# Antibody Fv design against a RelE/ParE family toxin

The target is a bacterial type II toxin-antitoxin system RelE/ParE family toxin.

Target sequence: MERFDAVNKSVIFHKRAAEVIRAFSKAVRTDIGELLFDLQRGESIGMPAAGPMPTIAAGAYELRVKDADGIYRVFYYLKSAEGILVFHAFVKKT

Starting Fv: VH: QVQLQQPGTELVNPGASLKMSCKTSGYFFELSSLHWVKQTPGQGLEWIGAIEPFPGETSYSQKFKGKATLTTDTSSSTAYMQLSSLTSEDSAVYYCARDKHETLYYWGQGTSVTVSS VL: QIVLTQSPSSLAVSVGEKVTLSCKSSQSLLNSKDKRNYLAWYQQKSGRSPKLLLHWASTRASGVPDRFTGSGSGTDFTLTISSVKAEDLAVYYCQQSFSEPLTFGGGTKLEIK

Here is the predicted structure of the unmutated complex.
Amino acid sequence: MERFDAVNKSVIFHKRAAEVIRAFSKAVRTDIGELLFDLQRGESIGMPAAGPMPTIAAGAYELRVKDADGIYRVFYYLKSAEGILVFHAFVKKT
Amino acid sequence: QVQLQQPGTELVNPGASLKMSCKTSGYFFELSSLHWVKQTPGQGLEWIGAIEPFPGETSYSQKFKGKATLTTDTSSSTAYMQLSSLTSEDSAVYYCARDKHETLYYWGQGTSVTVSS
Amino acid sequence: QIVLTQSPSSLAVSVGEKVTLSCKSSQSLLNSKDKRNYLAWYQQKSGRSPKLLLHWASTRASGVPDRFTGSGSGTDFTLTISSVKAEDLAVYYCQQSFSEPLTFGGGTKLEIK
Repeated sequence: MERFDAVNKSVIFHKRAAEVIRAFSKAVRTDIGELLFDLQRGESIGMPAAGPMPTIAAGAYELRVKDADGIYRVFYYLKSAEGILVFHAFVKKT
Repeated sequence: QVQLQQPGTELVNPGASLKMSCKTSGYFFELSSLHWVKQTPGQGLEWIGAIEPFPGETSYSQKFKGKATLTTDTSSSTAYMQLSSLTSEDSAVYYCARDKHETLYYWGQGTSVTVSS
Repeated sequence: QIVLTQSPSSLAVSVGEKVTLSCKSSQSLLNSKDKRNYLAWYQQKSGRSPKLLLHWASTRASGVPDRFTGSGSGTDFTLTISSVKAEDLAVYYCQQSFSEPLTFGGGTKLEIK
């Protein structure tokens, strides 16, 4: 990819999702940031770290990050006109 | 490629304040902590503090409370450290470093600060 | 706060020799929740910033050669360079991130004969 056509999508957080993500640990937020940066550059993220989630919403996708407490799930729309919209997040404790 | 760009040299007068920058690229700035470290020949490497741009939280080593103030500008992916009431003891190299795996994984090249007598 | 004591303070070795550097912590760095030791090793060449070699005591950072290995747990940690090269001339620091404030060891200066 040439620098003329570098694709860096914006990431937009829905207020509720932002509040949930702010409460995650630094390590979890860093890992989420790594995946979001990959999405901003137009990279595909494969399972288990990412995948479609039509049961949550049509056109929705999920990122997954794991730590000792559980699996952190972050939900987004990839193809918004304004960029990547992160609209939901939670942790599933294990 | 993760990059942290710092100005190379700062000359300042005693008693002044200095605000130095750490301009970042190659990672999602808002969701990673950024640390500041002081290095002198006599005291080696000393952790100053850290800032989490999202949610904006800071932490400081007790030694540097009141001396250092950490801020960020998320629109430019830039972190700042302000040092107040400078003395010759503040002459040092100051690094910014990005946290990854609970470690200072990526480092800037450092700002050499000289407080003139 | 956690004190890290490095030994030796300096040493000189020939190219090809094995080097073992020690870092001892005043408190355990083993996190019981994730079973990781929160100790890192850095290499700093003259005039340069520190470069991460190892994190979690034994995990090599990206691009770090295999001759650098880390071992130990709890309070006693070792950095081993299996076959020293001329470019390994540097000061080596250990650092803990188990608790704030983050602290560094005093460093070990490695010289090449």

All structures and binding effects described here are predicted by computation, and none has been measured.

## 1. H:D99E and L:F98I

This variant makes H:D99E and L:F98I, and the predicted effect is positive. (H: and L: mark the binder's heavy and light chains, each numbered sequentially; unprefixed residues are the target's.)

In CDR-H3, H:D99 only grazes K26 and T30. Glutamate reaches one carbon farther and forms a salt bridge with K26, as H:E52 now does too. Position L:98 in CDR-L3 makes no lasting contact either way. The bridges are the likely explanation, though neither change is tested alone. This variant becomes the reference, the design on which further changes are made.

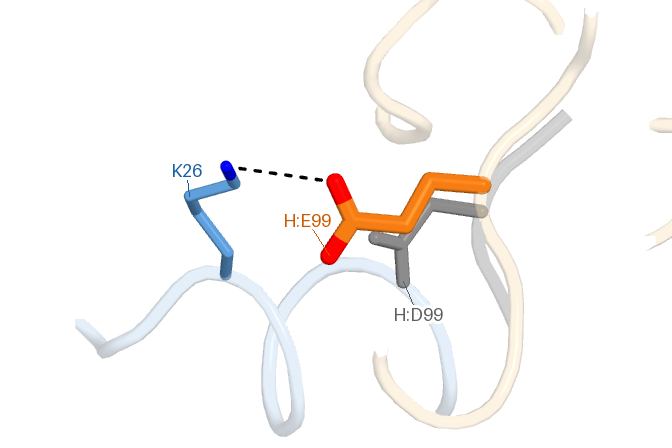
H:D99E beside K26, with the old side chain in gray, the new one in orange and the target in blue. These views use one predicted model apiece and draw its polar contacts as dashes; the text goes by what most predictions agree on, which may be fewer bonds.

## 2. H:L31Q and H:S33D

With H:L31Q and H:S33D in CDR-H1, the predicted effect is strongly negative. No reliable pose emerges, so only the old contacts offer clues. H:L31 lies against R29, I32 and G33, a helical surface that probably suits leucine better than a polar amide. H:S33 only skims K26, and an aspartate there might crowd the nearby glutamates. The reference stays.

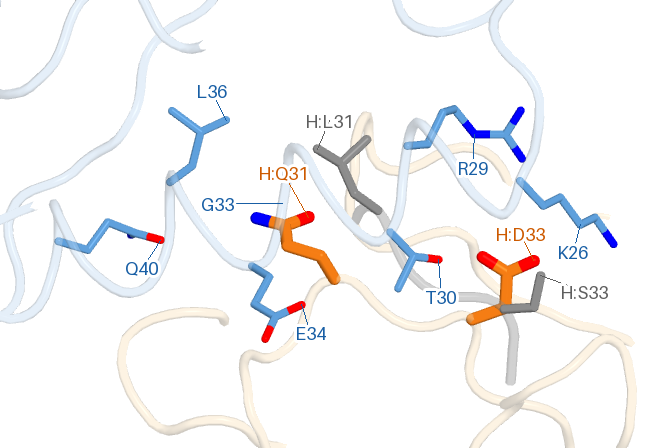
H:L31Q and H:S33D with target residues including K26, R29, T30 and G33.

## 3. H:F54E and L:K33R

The predicted effect of H:F54E with L:K33R is about neutral. In CDR-H2, the ring of H:F54 rests on A18 and R22, whereas glutamate forms a salt bridge with R22. In CDR-L1, arginine preserves the lysine's bridge to D69. Charge pairing may make up for the lost packing, but neither change is kept.

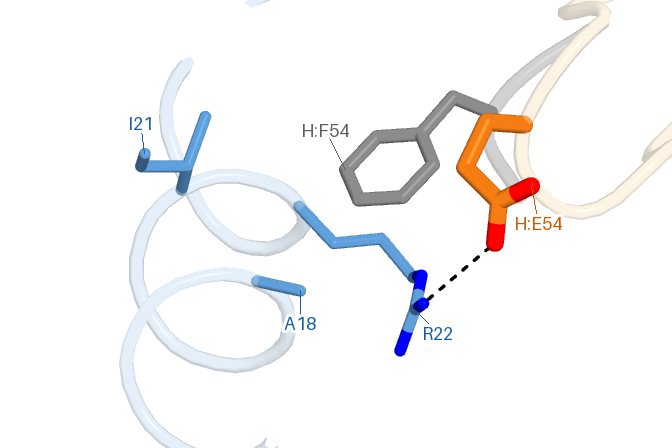
H:F54E near A18, I21 and R22.

## 4. H:S32T, H:F54L and H:E99L

Combining H:S32T, H:F54L and H:E99L has a large negative predicted effect. The binder cannot be placed with confidence. Leucine at H:99 cannot form the K26 salt bridge, H:54 loses the ring that covers A18 and R22, and H:32 gains a branch close to T30. Any of these could contribute, and all are dropped.

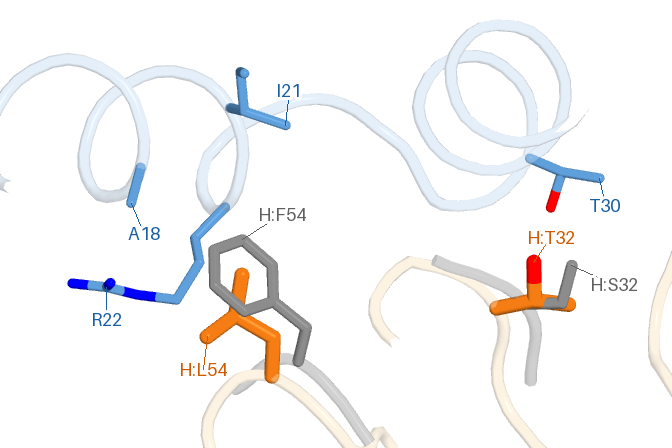
H:F54L and H:S32T with A18, I21, R22 and T30.

## 5. H:F28I, H:L31I and H:E52F

For H:F28I, H:L31I and H:E52F, the predicted effect is sharply negative. The pose is uncertain, and the reference stands. In it, H:F28 of CDR-H1 spans V11, F13, G33, L36 and Q40, a patch isoleucine is probably too small to cover. Isoleucine at H:31 keeps the hydrophobicity but alters the shape, while phenylalanine at H:52 in CDR-H2 cannot form salt bridges with K26 and R29.

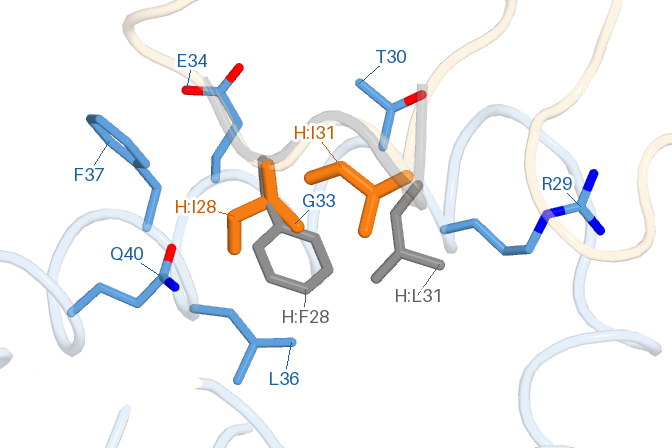
H:F28I and H:L31I, laid onto the reference pose, near R29, G33, L36, F37 and Q40.

## 6. H:K100Q and H:E102D

Two CDR-H3 changes, H:K100Q and H:E102D, give a strongly negative predicted effect. There is no dependable pose, and both are discarded. H:K100 only brushes E34, and H:E102 only brushes A27, so the contacts do not explain a loss this large. Removing a positive charge near E34 or disturbing the loop's shape may matter.

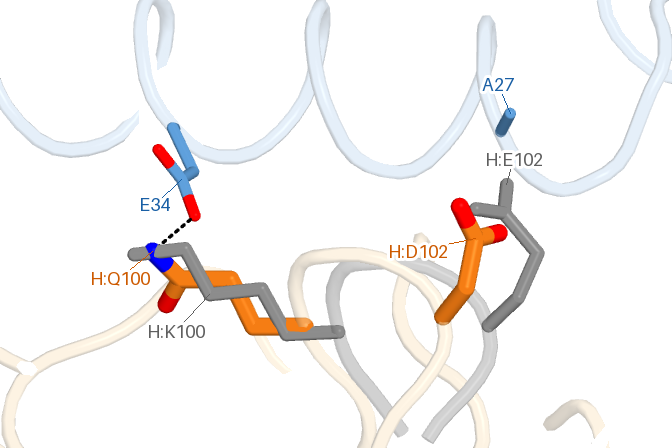
H:K100Q and H:E102D with A27 and E34.

## 7. H:G26D and H:L31P

When H:G26D joins H:L31P, the predicted effect is heavily negative. No convincing complex forms, and the reference holds. H:G26 makes little contact beyond grazing F37, but glycine may allow a CDR-H1 backbone shape that aspartate disfavors. Proline constrains the same loop and removes the leucine that fits against R29, I32 and G33.

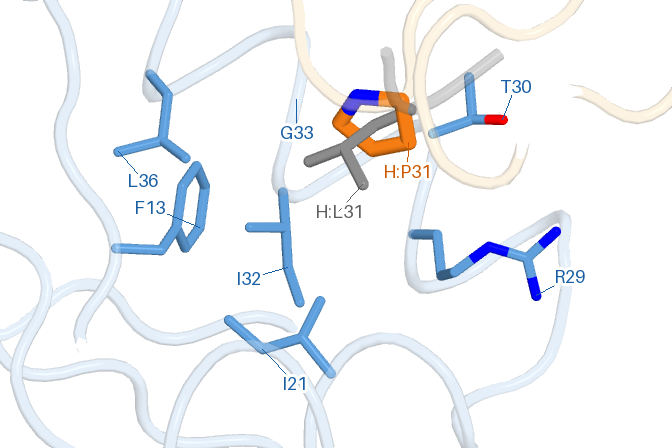
H:L31P among target residues including I21, R29, I32 and G33.

## 8. H:F28L, H:L31F and H:R98S

The variant with H:F28L, H:L31F and H:R98S has a large negative predicted effect. Its pose is unresolved, and it is set aside. Swapping phenylalanine and leucine preserves the composition of CDR-H1, but plausibly underfills the broad patch at H:28 and crowds the helix at H:31. Serine at H:98 also gives up the CDR-H3 salt bridge to E34, so the swap cannot be judged separately.

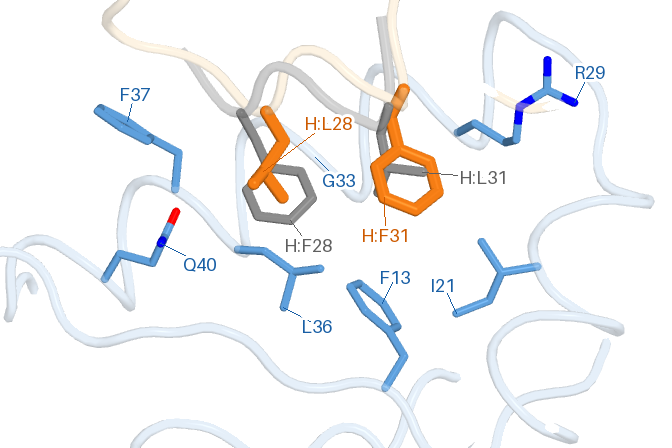
H:L31F and H:F28L near F13, I21, R29, G33 and L36.

## 9. H:S32V and L:E100Q

Pairing H:S32V with L:E100Q makes the predicted effect strongly negative. With no trustworthy pose, neither is retained. H:S32 lightly touches T30, and L:E100 in CDR-L3 has no stable target contact, which explains little. Both threonine and valine at H:32 appear in poor variants, so a branched side chain may fit badly there.

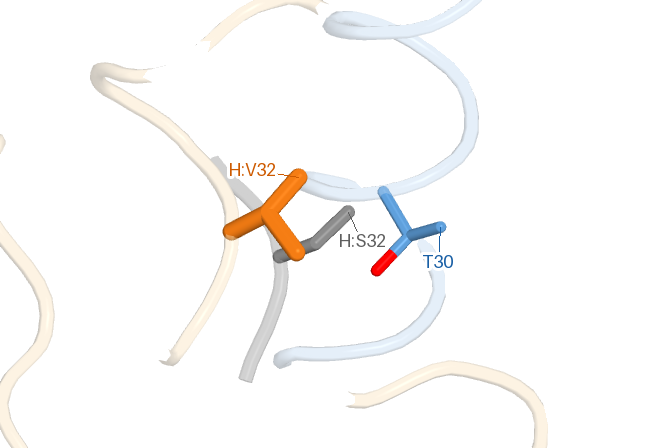
H:S32V beside T30.

## 10. H:E30A, H:L34M and H:E57K

Together, H:E30A, H:L34M and H:E57K have a positive predicted effect. None of the old side chains holds a target contact, and of the new ones only H:A30 in CDR-H1 does, against F4. H:F28 and H:F54 also meet F4, and H:L31 gains a backbone hydrogen bond to T30. In exchange, H:F28 leaves F13 and H:E52 loses its K26 salt bridge.

Replacing a charged side chain with a small nonpolar one may let F4 settle against the binder, though the other changes could act indirectly. All three enter the reference.

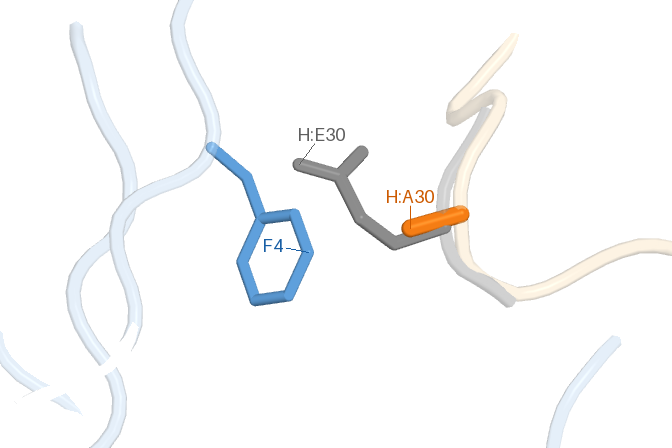
H:E30A beside F4.

## 11. H:G56D and H:H101N

H:G56D in CDR-H2 and H:H101N in CDR-H3 yield an essentially neutral predicted effect. Neither position engages the target consistently before or after. A backbone hydrogen bond between H:F54 and R29 disappears at little apparent cost. The reference is unchanged.

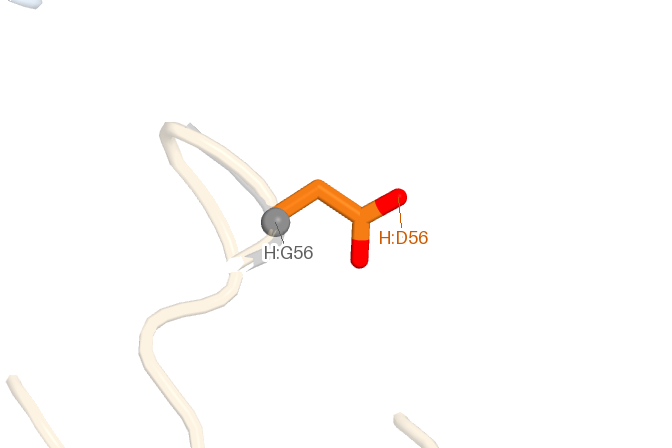
H:G56D, with no target residue close enough to be drawn.

## 12. H:S33T and H:P55T

With H:S33T and H:P55T, the predicted effect is positive. Threonine adds a methyl group at H:33 and packs against K26, which serine only skims. H:T55 in CDR-H2 keeps the proline's contact with R22. Its neighbor H:F54 loses contact with R29 and gains a backbone hydrogen bond to R22, while H:F28 returns to F13. One hydrogen bond between H:L31 and T30 is lost, although their backbones are bonded in the resulting design.

Closer packing on K26 and a less constrained CDR-H2 could both help. The pair is carried into the reference.

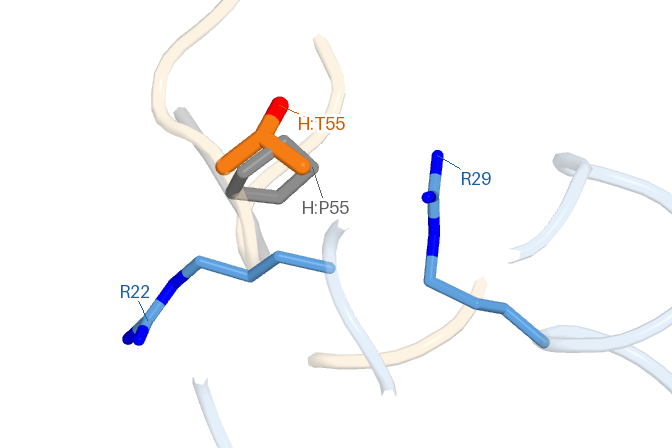
H:P55T with R22 and R29.

## 13. H:G26R, H:Y27R and L:K33R

Three arginines, H:G26R, H:Y27R and L:K33R, produce a strongly negative predicted effect. H:R26 grazes V7 and N8 instead of F37. H:R27 packs against F37 more than tyrosine does, but sits near the like charge of R41. L:R33 loses the D69 bridge and merely brushes A68.

The H:L31 backbone bond to T30 goes, as does the packing of H:T33 and H:E52 on K26. New contacts of H:T55 with R29 and H:K100 with E34 do not appear to compensate. Since L:K33R keeps its bridge in variant 3, the CDR-H1 arginines are the likelier cause. The reference remains.

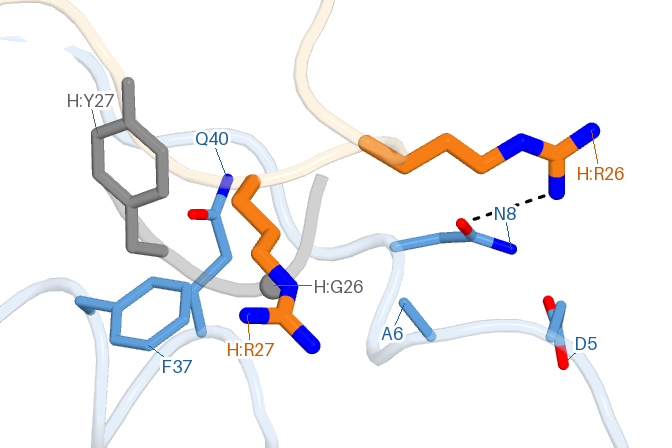
H:Y27R and H:G26R near N8, F37 and Q40, with the old binder laid onto the new pose.

## 14. H:G26R and H:L31G

For H:G26R with H:L31G, the predicted effect is steeply negative. H:R26 finds no lasting partner. H:G31 only grazes T30, losing the backbone bond to it and the packing on R29, I32 and G33.

The binder shifts: H:T33 and H:E52 stop packing on K26, H:T55 moves from R22 to R29, H:V2 meets F37, and H:K57 approaches the like-charged R29. This suggests that the leucine helps seat the whole interface, though H:G26R may share the blame. Neither is adopted.

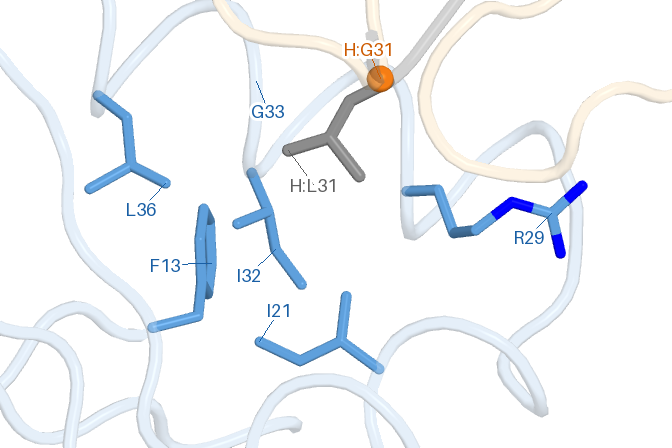
H:L31G among target residues including R29, I32 and G33.

## 15. H:G26L and H:E52Y

The predicted effect of H:G26L plus H:E52Y is strongly negative. No credible pose is found, and the reference stays. H:E52 packs on K26 and pairs with R29, and a bulky, neutral tyrosine cannot supply that charge. Leucine at H:26, near F37, may strain the loop, as aspartate and arginine may.

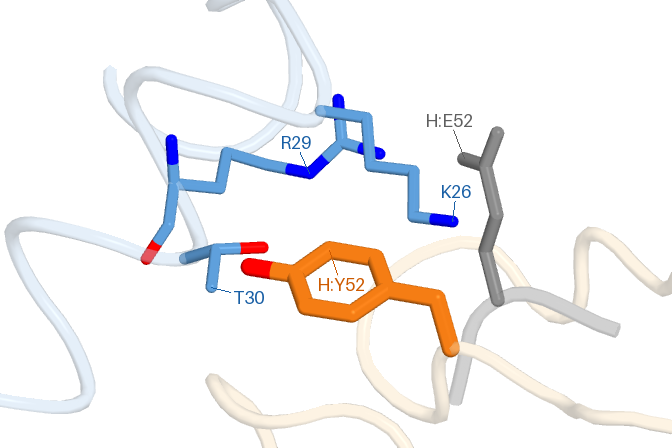
H:E52Y with K26, R29 and T30.

## The resulting design

Variant 12 is the best design, with a confidently modelled interface and a large positive predicted effect relative to the start. It carries H:E30A, H:S33T, H:L34M, H:P55T, H:E57K, H:D99E and L:F98I.

Final Fv: VH: QVQLQQPGTELVNPGASLKMSCKTSGYFFALSTMHWVKQTPGQGLEWIGAIEPFTGKTSYSQKFKGKATLTTDTSSSTAYMQLSSLTSEDSAVYYCAREKHETLYYWGQGTSVTVSS VL: QIVLTQSPSSLAVSVGEKVTLSCKSSQSLLNSKDKRNYLAWYQQKSGRSPKLLLHWASTRASGVPDRFTGSGSGTDFTLTISSVKAEDLAVYYCQQSISEPLTFGGGTKLEIK

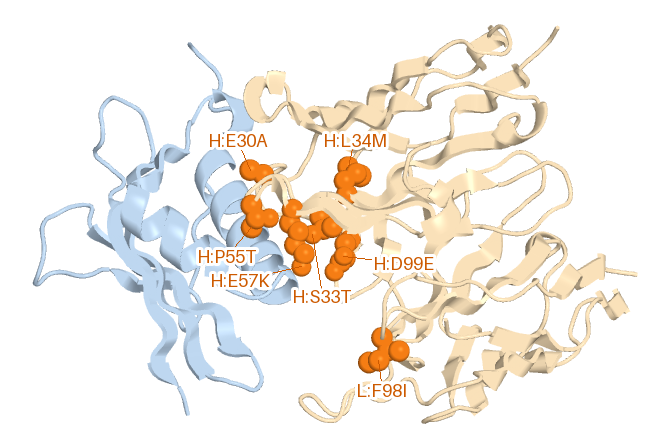
The final complex, with the target in pale blue, the binder in pale orange and side chains that differ from the start as orange spheres.

## What the target wants

The predictions favor a hydrophobic center supplied by CDR-H1: phenylalanine at H:28 over V11, F13, G33 and Q40, and leucine at H:31 against R29, I32 and G33, with its backbone bonded to T30. H:F54 covers F13, A18, I21 and R22, although glutamate seems tolerable there. Threonines at H:33 and H:55 pack on K26 and R22.

Around this center they favor complementary charges: glutamate at H:52 for R29, glutamate at H:99 for K26, arginine at H:98 for E34 and lysine at L:33 for D69.

They disfavor variants that reshape H:F28 or H:L31, replace H:G26, branch H:S32, put an aromatic ring at H:52 or bring positive charge near R41. Variants that neutralize H:R98, H:E99 or H:K100 also fare poorly. Every variant combines changes, so these preferences are inferences, best supported where the pattern repeats, as at H:26 and H:31.